Changing a minibinder against a CGNR zinc finger protein

The target is a zinc finger CGNR domain-containing protein from Sporomusaceae.

Target sequence: MRELSLDFLNTRWYLTHTLNKEILADPILFKEFLEVRQLQVEIPLSFGTIESLLELRTFLAKVLEDYTRKNSISLEAIKRINHYLAISTCRRVVEQGEHGVRMTIQPLSMDWNWIIGEITASFVELIEYGDKNRIKICENPDCKWFFYDETKSRTKRWCDDKCASLMKVRKFRAQKKIIAKTAGAIE

Starting minibinder, 65 residues: MKKLMEQLEREMKEAIKRGATEEDLFEIYKKLRDKSNLNELEEELFNAYYMFLLSKYKEQQKKKR

Co-folded model of the target and the binder:
């Protein structure tokens, strides 16, 4: 579940490193983003919801940046986190599974408020159960990707293959764009 | 912000009537963004609105054809 929050925060990377690819504003791409992560919403994506998602992304990114520096989360940030968690009504449900009785928390409605709550809960799970020393921001100044350092030494400074690959693609696309303006074709 | 978003919508609609390409629509967005001195959050919101409008235009073109 911590993967949902980091992946959500990193959707901003596509805006800054690929031309005008705001996943949160594209109803097809964002629903695919959610479906791959086993989340589904049947309600159409309105611009008001997009605004809320952008505000959430900016807020959580700021909280995470501050957390990596200060090893704490302010009372004001906690109040706002609780607001995002509270906009979807949830209930306790007991289920009989193959491995015995379980209690889960389920939404009354699987809507966009539920999605906001799930992303926020994933973020809190990252902070609560994650190793703070593994929560990192890529030190490539052109990247700033949030990642969880799963290496034994916890000394990883860059998002590794992803950052290197994306930097190569960005340089290639920039060169390709220049060539296309003068020649009309590229490889 | 509301005025800027309304201006973007108007200019994109007028350009579409004149057969603008997607690249032309991006240039409209870029000019308005650059002229408006937006902070980071305002820039993200304005970009998101541009993408939303572009998405709706593409849907409408499918239906009219």
């Amino acid at each position: 579940m911590r993967e949902l929050s980091l992946d959500f925060l990193n959707t901003r990377w596509y805006l800054t490193h690929t031309l005008n690819k705001e996943i949160l504003a594209d109803p097809i791409l964002f629903k695919e983003f959610l479906e791959v992560r086993q989340l589904q919403v049947e309600i159409p994506l309105s611009f008001g919801t997009i605004e809320s998602l952008l505000e959430l992304r900016t807020f959580l990114a700021k909280v995470l940046e501050d957390y990596t520096r200060k090893n704490s989360i302010s009372l004001e940030a906690i109040k706002r986190i609780n607001h995002y968690l509270a906009i979807s009504t949830c209930r306790r449900v007991v289920e009989q599974g193959e491995h015995g009785v379980r209690m889960t928390i389920q939404p009354l409605s699987m809507d966009w408020n539920w999605i906001i709550g799930e992303i926020t809960a994933s973020f809190v799970e990252l902070i609560e159960y994650g190793d703070k020393n593994r929560i990192k921001i890529c030190e490539n100044p052109d990247c700033k990707w949030f990642f969880y350092d799963e290496t034994k030494s916890r000394t990883k400074r860059w998002c590794d293959d992803k950052c290197a690959s994306l930097m190569k693609v960005r340089k290639f696309r920039a060169q390709k764009k220049i060539i296309a303006k003068t020649a009309g074709a590229i490889e | 912000m509301k005025k800027l978003m309304e201006q973007l919508e108007r200019e994109m609609k007028e350009a579409i009537k004149r057969g603008a390409t997607e690249e032309d629509l991006f240039e409209i967005y870029k000019k308005l963004r650059d002229k408006s001195n937006l902070n980071e959050l305002e820039e993200e919101l304005f970009n998101a609105y541009y993408m939303f409008l572009l998405s709706k235009y593409k849907e409408q073109q499918k239906k009219k054809r």

Every structure and outcome here is a computed prediction, not a laboratory measurement.

In predicted binding, is the binder variant Glu40 to Asp an improvement or a regression over the reference, meaning the best design so far? Neither; it performs on par with the starting design, which remains the reference. The change shortens an acidic side chain in helix 3, and neither version holds a steady contact with the target.

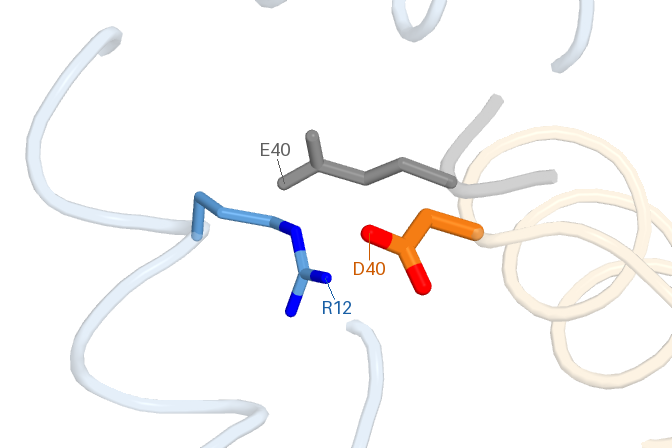
Binder Glu40 to Asp near target Arg12, with the old side chain in gray, the new one in orange and the target in blue. Only one of the repeated predictions is pictured each time, with dashes for its possible hydrogen bonds; a bond that most other predictions lack is treated as absent in the text.

How would Leu45 to Lys in the binder alter the interaction? It is predicted to strengthen it greatly, and this variant becomes the reference. In helix 3, leucine rests against target Phe47 and Glu51. Lysine lies along target Glu51, Leu54 and Glu55 and forms a salt bridge with Glu55, while binder Leu41 gains contact with target Leu54. Lysine probably suits this mixed surface because its carbon chain can cover a leucine while its charged tip reaches an acid.

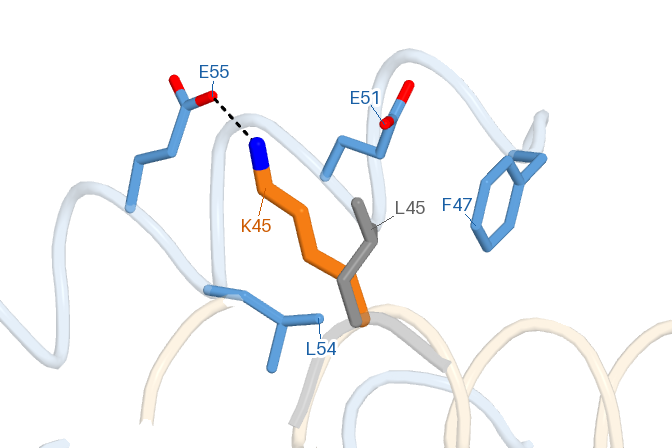
Binder Leu45 to Lys, with target Phe47, Glu51, Leu54 and Glu55.

Is the Glu44 to Lys variant predicted to bind more strongly? No, it appears to bind far more weakly, and Glu44 stays. This helix 3 glutamate forms a salt bridge with target Arg57. With lysine, the binder cannot be placed reliably on the target, so repulsion between the two positive side chains is a plausible cause but only an inference.

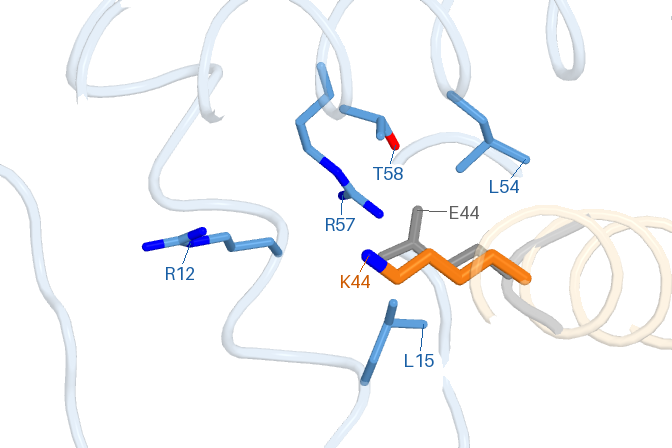
Binder Glu44 to Lys, with target Arg12, Leu15, Leu54, Arg57 and Thr58.

Is the variant combining Arg33 to Tyr, Glu40 to Arg, Lys45 to Arg and Tyr49 to Ser a gain or a loss for predicted binding? Seemingly a large loss, so none of these changes is kept. In the reference, binder Arg33 in helix 2 and Glu40 have no stable partners, whereas Lys45 pairs with target Glu55 and Tyr49 leans on target Phe47. Disturbing those contacts may matter, but the new complex is too uncertain to read, and no single change can be blamed.

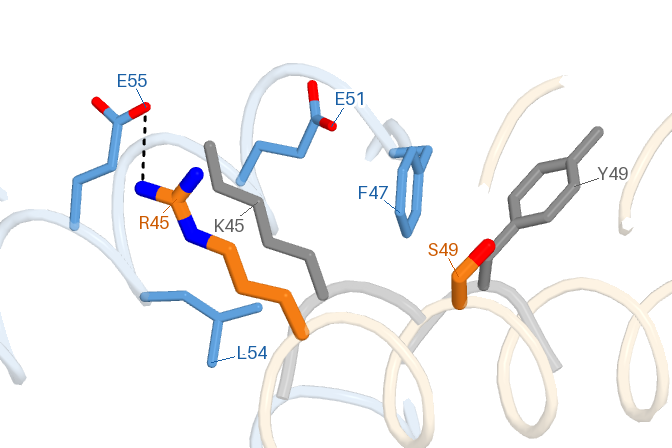
Binder Lys45 to Arg and Tyr49 to Ser, with target Phe47, Glu51, Leu54 and Glu55.

Does binder Asn47 to Phe improve on the reference or fall behind it? It improves predicted binding and is carried forward. The asparagine, in helix 3, only grazes target Leu15, Asn20 and Glu22. Phenylalanine settles against all of them and against target Lys21 too. The larger ring seems to fill space that asparagine leaves open, meeting the leucine and the nonpolar portions of a polar loop.

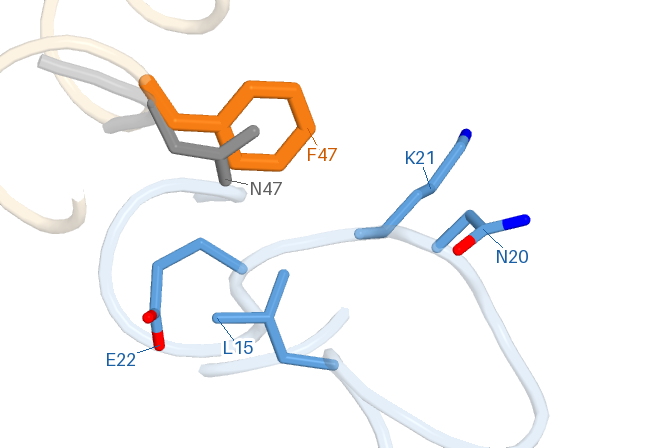
Binder Asn47 to Phe, with target Leu15, Asn20, Lys21 and Glu22.

What would Leu41 to Tyr do to the interaction? It would be expected to weaken it, so Leu41 stays. This helix 3 leucine sits against target Leu54 and Glu55, whereas tyrosine meets Leu54 and Thr58. Binder Lys45 also loses its hold on target Leu54 and Glu55 and pairs with Glu51 instead. The cost may therefore come partly from unsettling a neighbour one helical turn away.

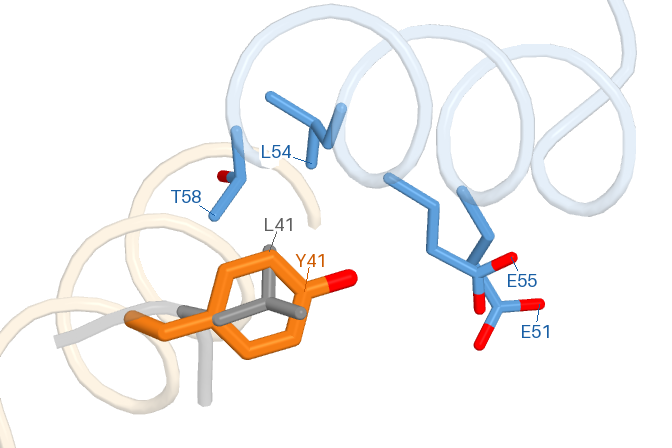
Binder Leu41 to Tyr, with target Glu51, Leu54, Glu55 and Thr58.

Is the Leu41 to His variant predicted to bind more tightly? No, it appears weaker and is set aside. Histidine gives up leucine's packing against target Leu54 and Glu55 and only brushes Thr58. Binder Lys45 again trades target Glu55 for Glu51 and leaves Leu54. New contacts, from binder Glu44 to target Leu54 and from Lys45 to target Phe47, evidently do not compensate. Both ring substitutions suggest that an aliphatic side chain fits better here.

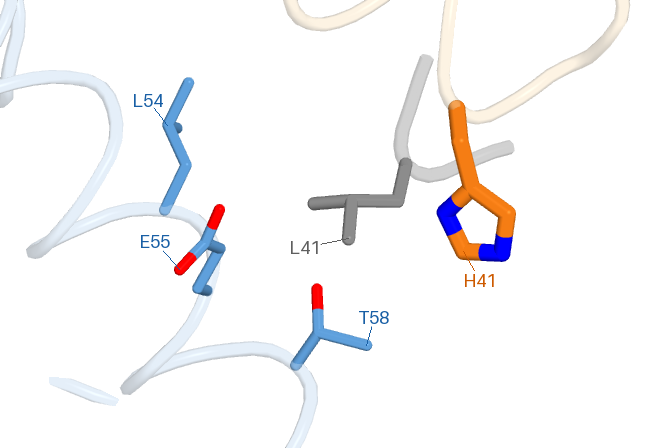
Binder Leu41 to His, with target Leu54, Glu55 and Thr58.

Would you expect Lys45 to Asn to be a gain or a loss for binding? The prediction is a large loss, and the reference keeps its lysine. Asparagine makes only glancing contact with target Phe47, Glu51 and Leu54. The salt bridge to target Glu55 disappears, as does binder Leu41's contact with that residue. Polarity alone seems insufficient without lysine's reach and charge.

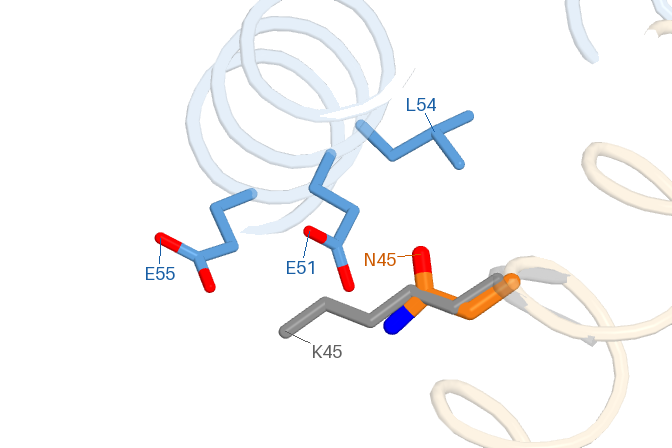
Binder Lys45 to Asn, with target Glu51, Leu54 and Glu55.

In modelled binding, is Tyr49 to Leu an improvement or a regression? Neither; it is level with the reference, which keeps Tyr49. Both side chains rest on target Phe47 from helix 3, suggesting that this contact needs a hydrophobic surface more than a ring or a hydroxyl.

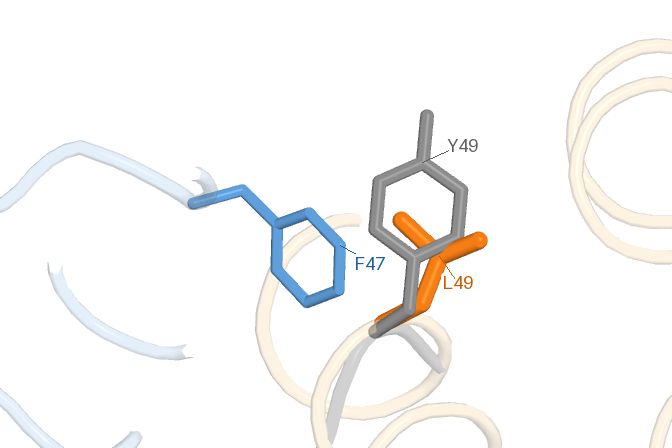
Binder Tyr49 to Leu beside target Phe47, with the old binder laid onto the new pose.

How would Lys2 to Arg, Glu40 to Asp, Glu44 to Gln and Met51 to Gln together affect the interaction? They are predicted to strengthen it, and all four enter the reference. Position 2, in helix 1, has no lasting contact either way. In helix 3, Asp40 forms a salt bridge with target Arg12, which Glu40 hardly reaches. Glu44 pairs with target Arg12 and Arg57 but lies near the like charge of target Glu22; Gln44 rests against Arg12 and hydrogen bonds to Arg57. Binder Gln51 keeps methionine's contacts with target Lys21 and Glu22 and adds a hydrogen bond to the Glu22 backbone.

Less repulsion and new polar bonds could both contribute, but the credit cannot be divided. Asp40 alone makes no clear difference in the starting design, so any benefit from it probably depends on its surroundings.

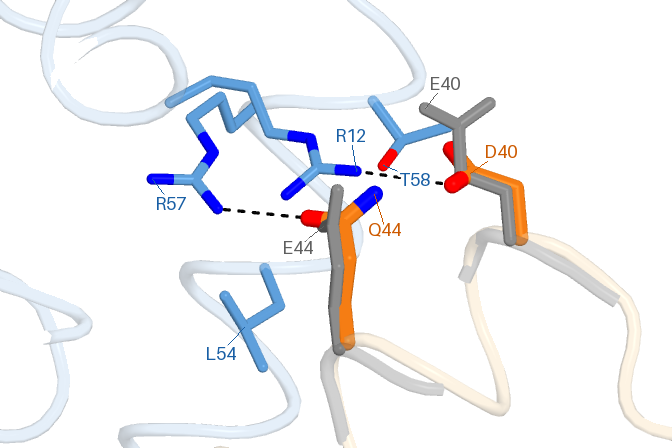
Binder Glu44 to Gln and Glu40 to Asp, with target Arg12, Leu54, Arg57 and Thr58.

Is Tyr49 to Leu predicted to give stronger binding in this new reference? No, it appears comparable, and tyrosine is retained. Leucine again preserves the contact with target Phe47. Binder Phe52 also picks up target Ser46, with no evident benefit.

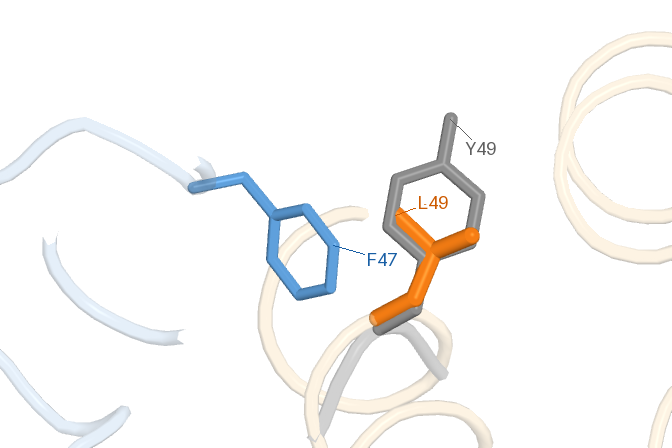
Binder Tyr49 to Leu, with target Phe47.

Do Met5 to Leu, Lys13 to Arg, Gln44 to Met and Tyr49 to Leu add up to a gain or a loss? Seemingly a loss in computed binding, so the reference stands. In helix 1, position 5 still meets target Phe47 and position 13 still has no steady partner. Leu49 also keeps its contact and is neutral alone. Met44, however, loses the hydrogen bond to target Arg57 and the packing against Arg12, only skimming Leu15, Leu54, Arg57 and Thr58. Binder Asp40 loses its salt bridge too. Position 44 is thus the likeliest cause, though it is not isolated.

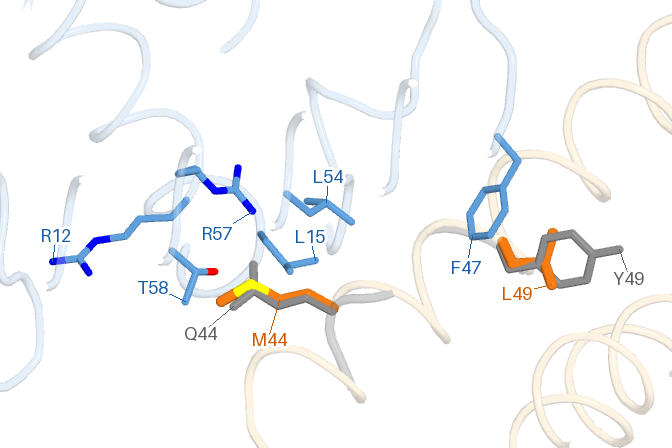
Binder Gln44 to Met and Tyr49 to Leu, with target Arg12, Leu15, Phe47, Leu54, Arg57 and Thr58.

Is the Phe26 to Tyr variant a step forward or back for binding? Neither; it is predicted to perform on par and is not adopted. From helix 2, phenylalanine only just reaches target Asn20, and tyrosine makes no steady contact, so there seems to be little to lose.

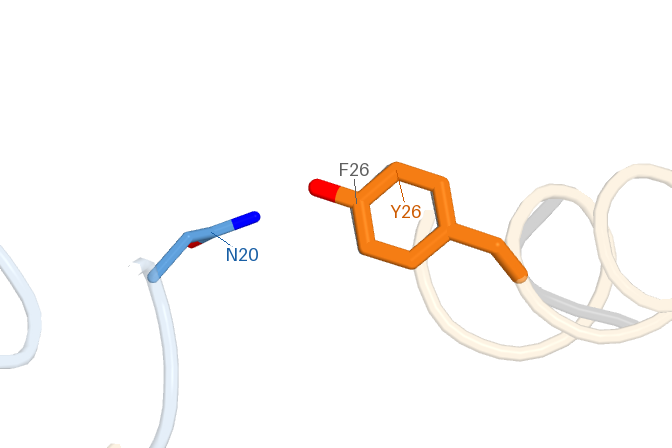
Binder Phe26 to Tyr, with target Asn20.

How would the interaction respond to Lys45 to Thr, Ala48 to Leu, Tyr49 to Ile and Gln51 to Arg? It is predicted to weaken sharply, and the reference is unchanged. These helix 3 changes leave no dependable picture of the complex. Threonine cannot reproduce the salt bridge to target Glu55, and arginine might disturb the bond to the target's Glu22 backbone. Ala48 lightly touches target Glu22, Ala25, Phe47, Ile50 and Leu54, so leucine could be crowded there. Any of these may contribute.

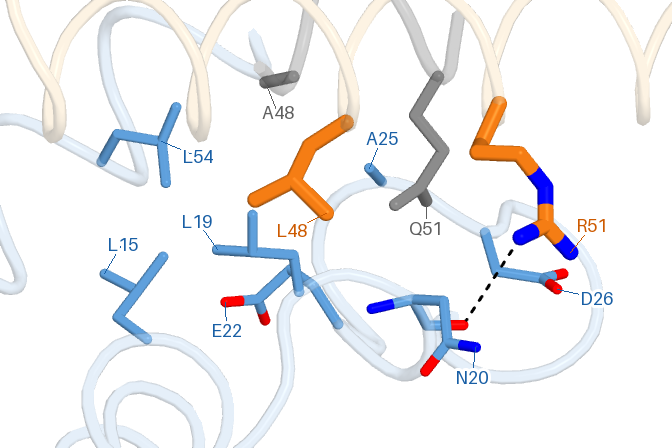
Binder Gln51 to Arg and Ala48 to Leu, with target residues including Asn20, Glu22, Ala25 and Leu54.

Is the variant with Met1 to Gly, Ile16 to Thr, Lys31 to Arg and Phe52 to Tyr predicted to bind more strongly? No, it appears comparable and is not carried forward. The first three positions, at the chain's start, in helix 1 and in helix 2, have no steady target contacts before or after. In helix 3, Phe52 meets target Phe47 and Ile50, while tyrosine keeps only Phe47, a difference that seems tolerated.

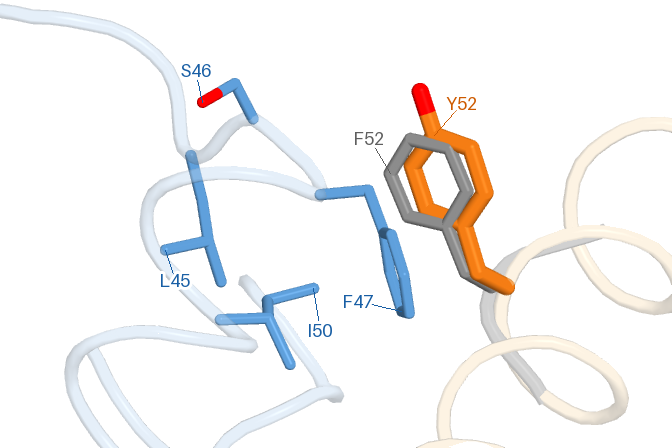
Binder Phe52 to Tyr, with target Leu45, Ser46, Phe47 and Ile50.

Would you call the binder changes Gln44 to Phe, Phe47 to Asn, Tyr49 to Phe and Gln51 to Asn a gain or a loss? By prediction they are a large loss, and all are dropped. No reliable bound arrangement emerges, so only the old contacts offer clues. Phenylalanine cannot supply Gln44's hydrogen bond to target Arg57, Asn47 reverses an earlier gain, and Asn51 may fall short of the target's Glu22 backbone. Their separate effects are unknown.

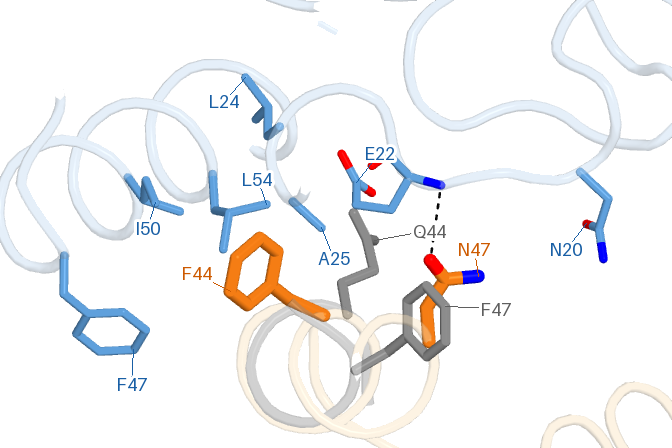
Binder Gln44 to Phe and Phe47 to Asn, with target residues including Asn20, Glu22, Phe47 and Leu54.

For predicted binding, is Gln44 to Trp an improvement or a regression? A large regression, so glutamine stays. Gln44 lies against target Arg12 and hydrogen bonds to Arg57, whereas the tryptophan variant has no trustworthy placement. Its bulky ring probably fits poorly where a slimmer side chain accepts a hydrogen bond from arginine.

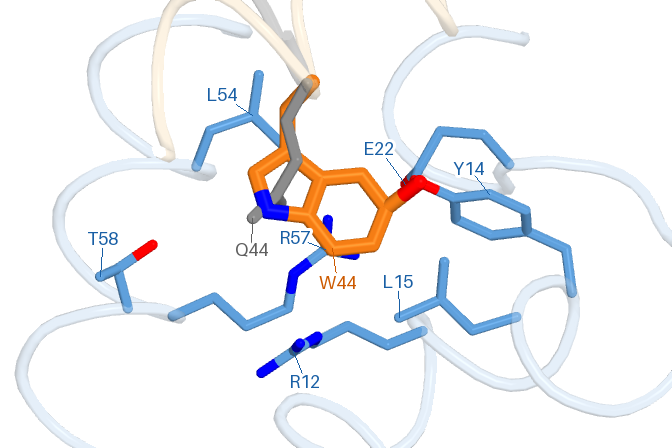
Binder Gln44 to Trp, with target residues including Arg12, Leu15, Glu22 and Arg57.

The best design overall carries Lys2 to Arg, Glu40 to Asp, Glu44 to Gln, Leu45 to Lys, Asn47 to Phe and Met51 to Gln. It is predicted to bind far better than the starting design, with a confidently modelled interface.

Final sequence: MRKLMEQLEREMKEAIKRGATEEDLFEIYKKLRDKSNLNDLEEQKFFAYYQFLLSKYKEQQKKKR

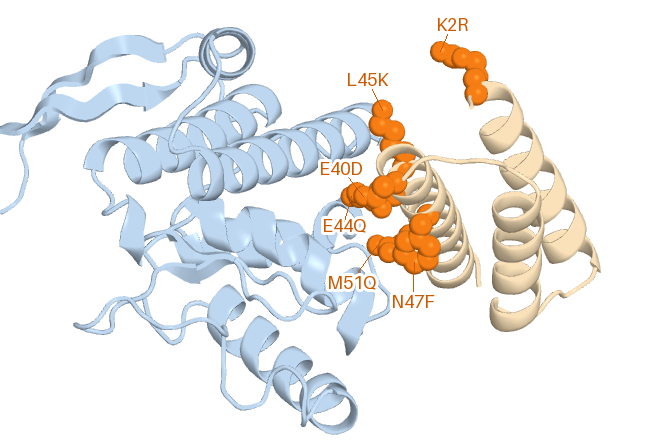
The whole final complex, with the target in pale blue, the binder in pale orange and side chains that differ from the start as orange spheres.

Against this target, the predictions favor an interface carried by binder helix 3. The clearest preferences are a long, positive Lys45 reaching target Glu55, an aliphatic Leu41 against target Leu54, and an aromatic binder Phe47 against target Leu15 and the loop from Asn20 to Glu22. As a group, they also favor an acidic Asp40 facing target Arg12, a neutral, polar Gln44 bonding to target Arg57, and Gln51 bonding to the target's Glu22 backbone. Binder Met5, Tyr49 and Phe52 provide hydrophobic cover for target Phe47, with leucine tolerated at 49 and tyrosine apparently tolerated at 52.

The predictions disfavor a positive charge or a bulky ring at binder position 44, polar rings at 41, and a short, neutral side chain at 45. Changes away from the contact surface show no benefit of their own.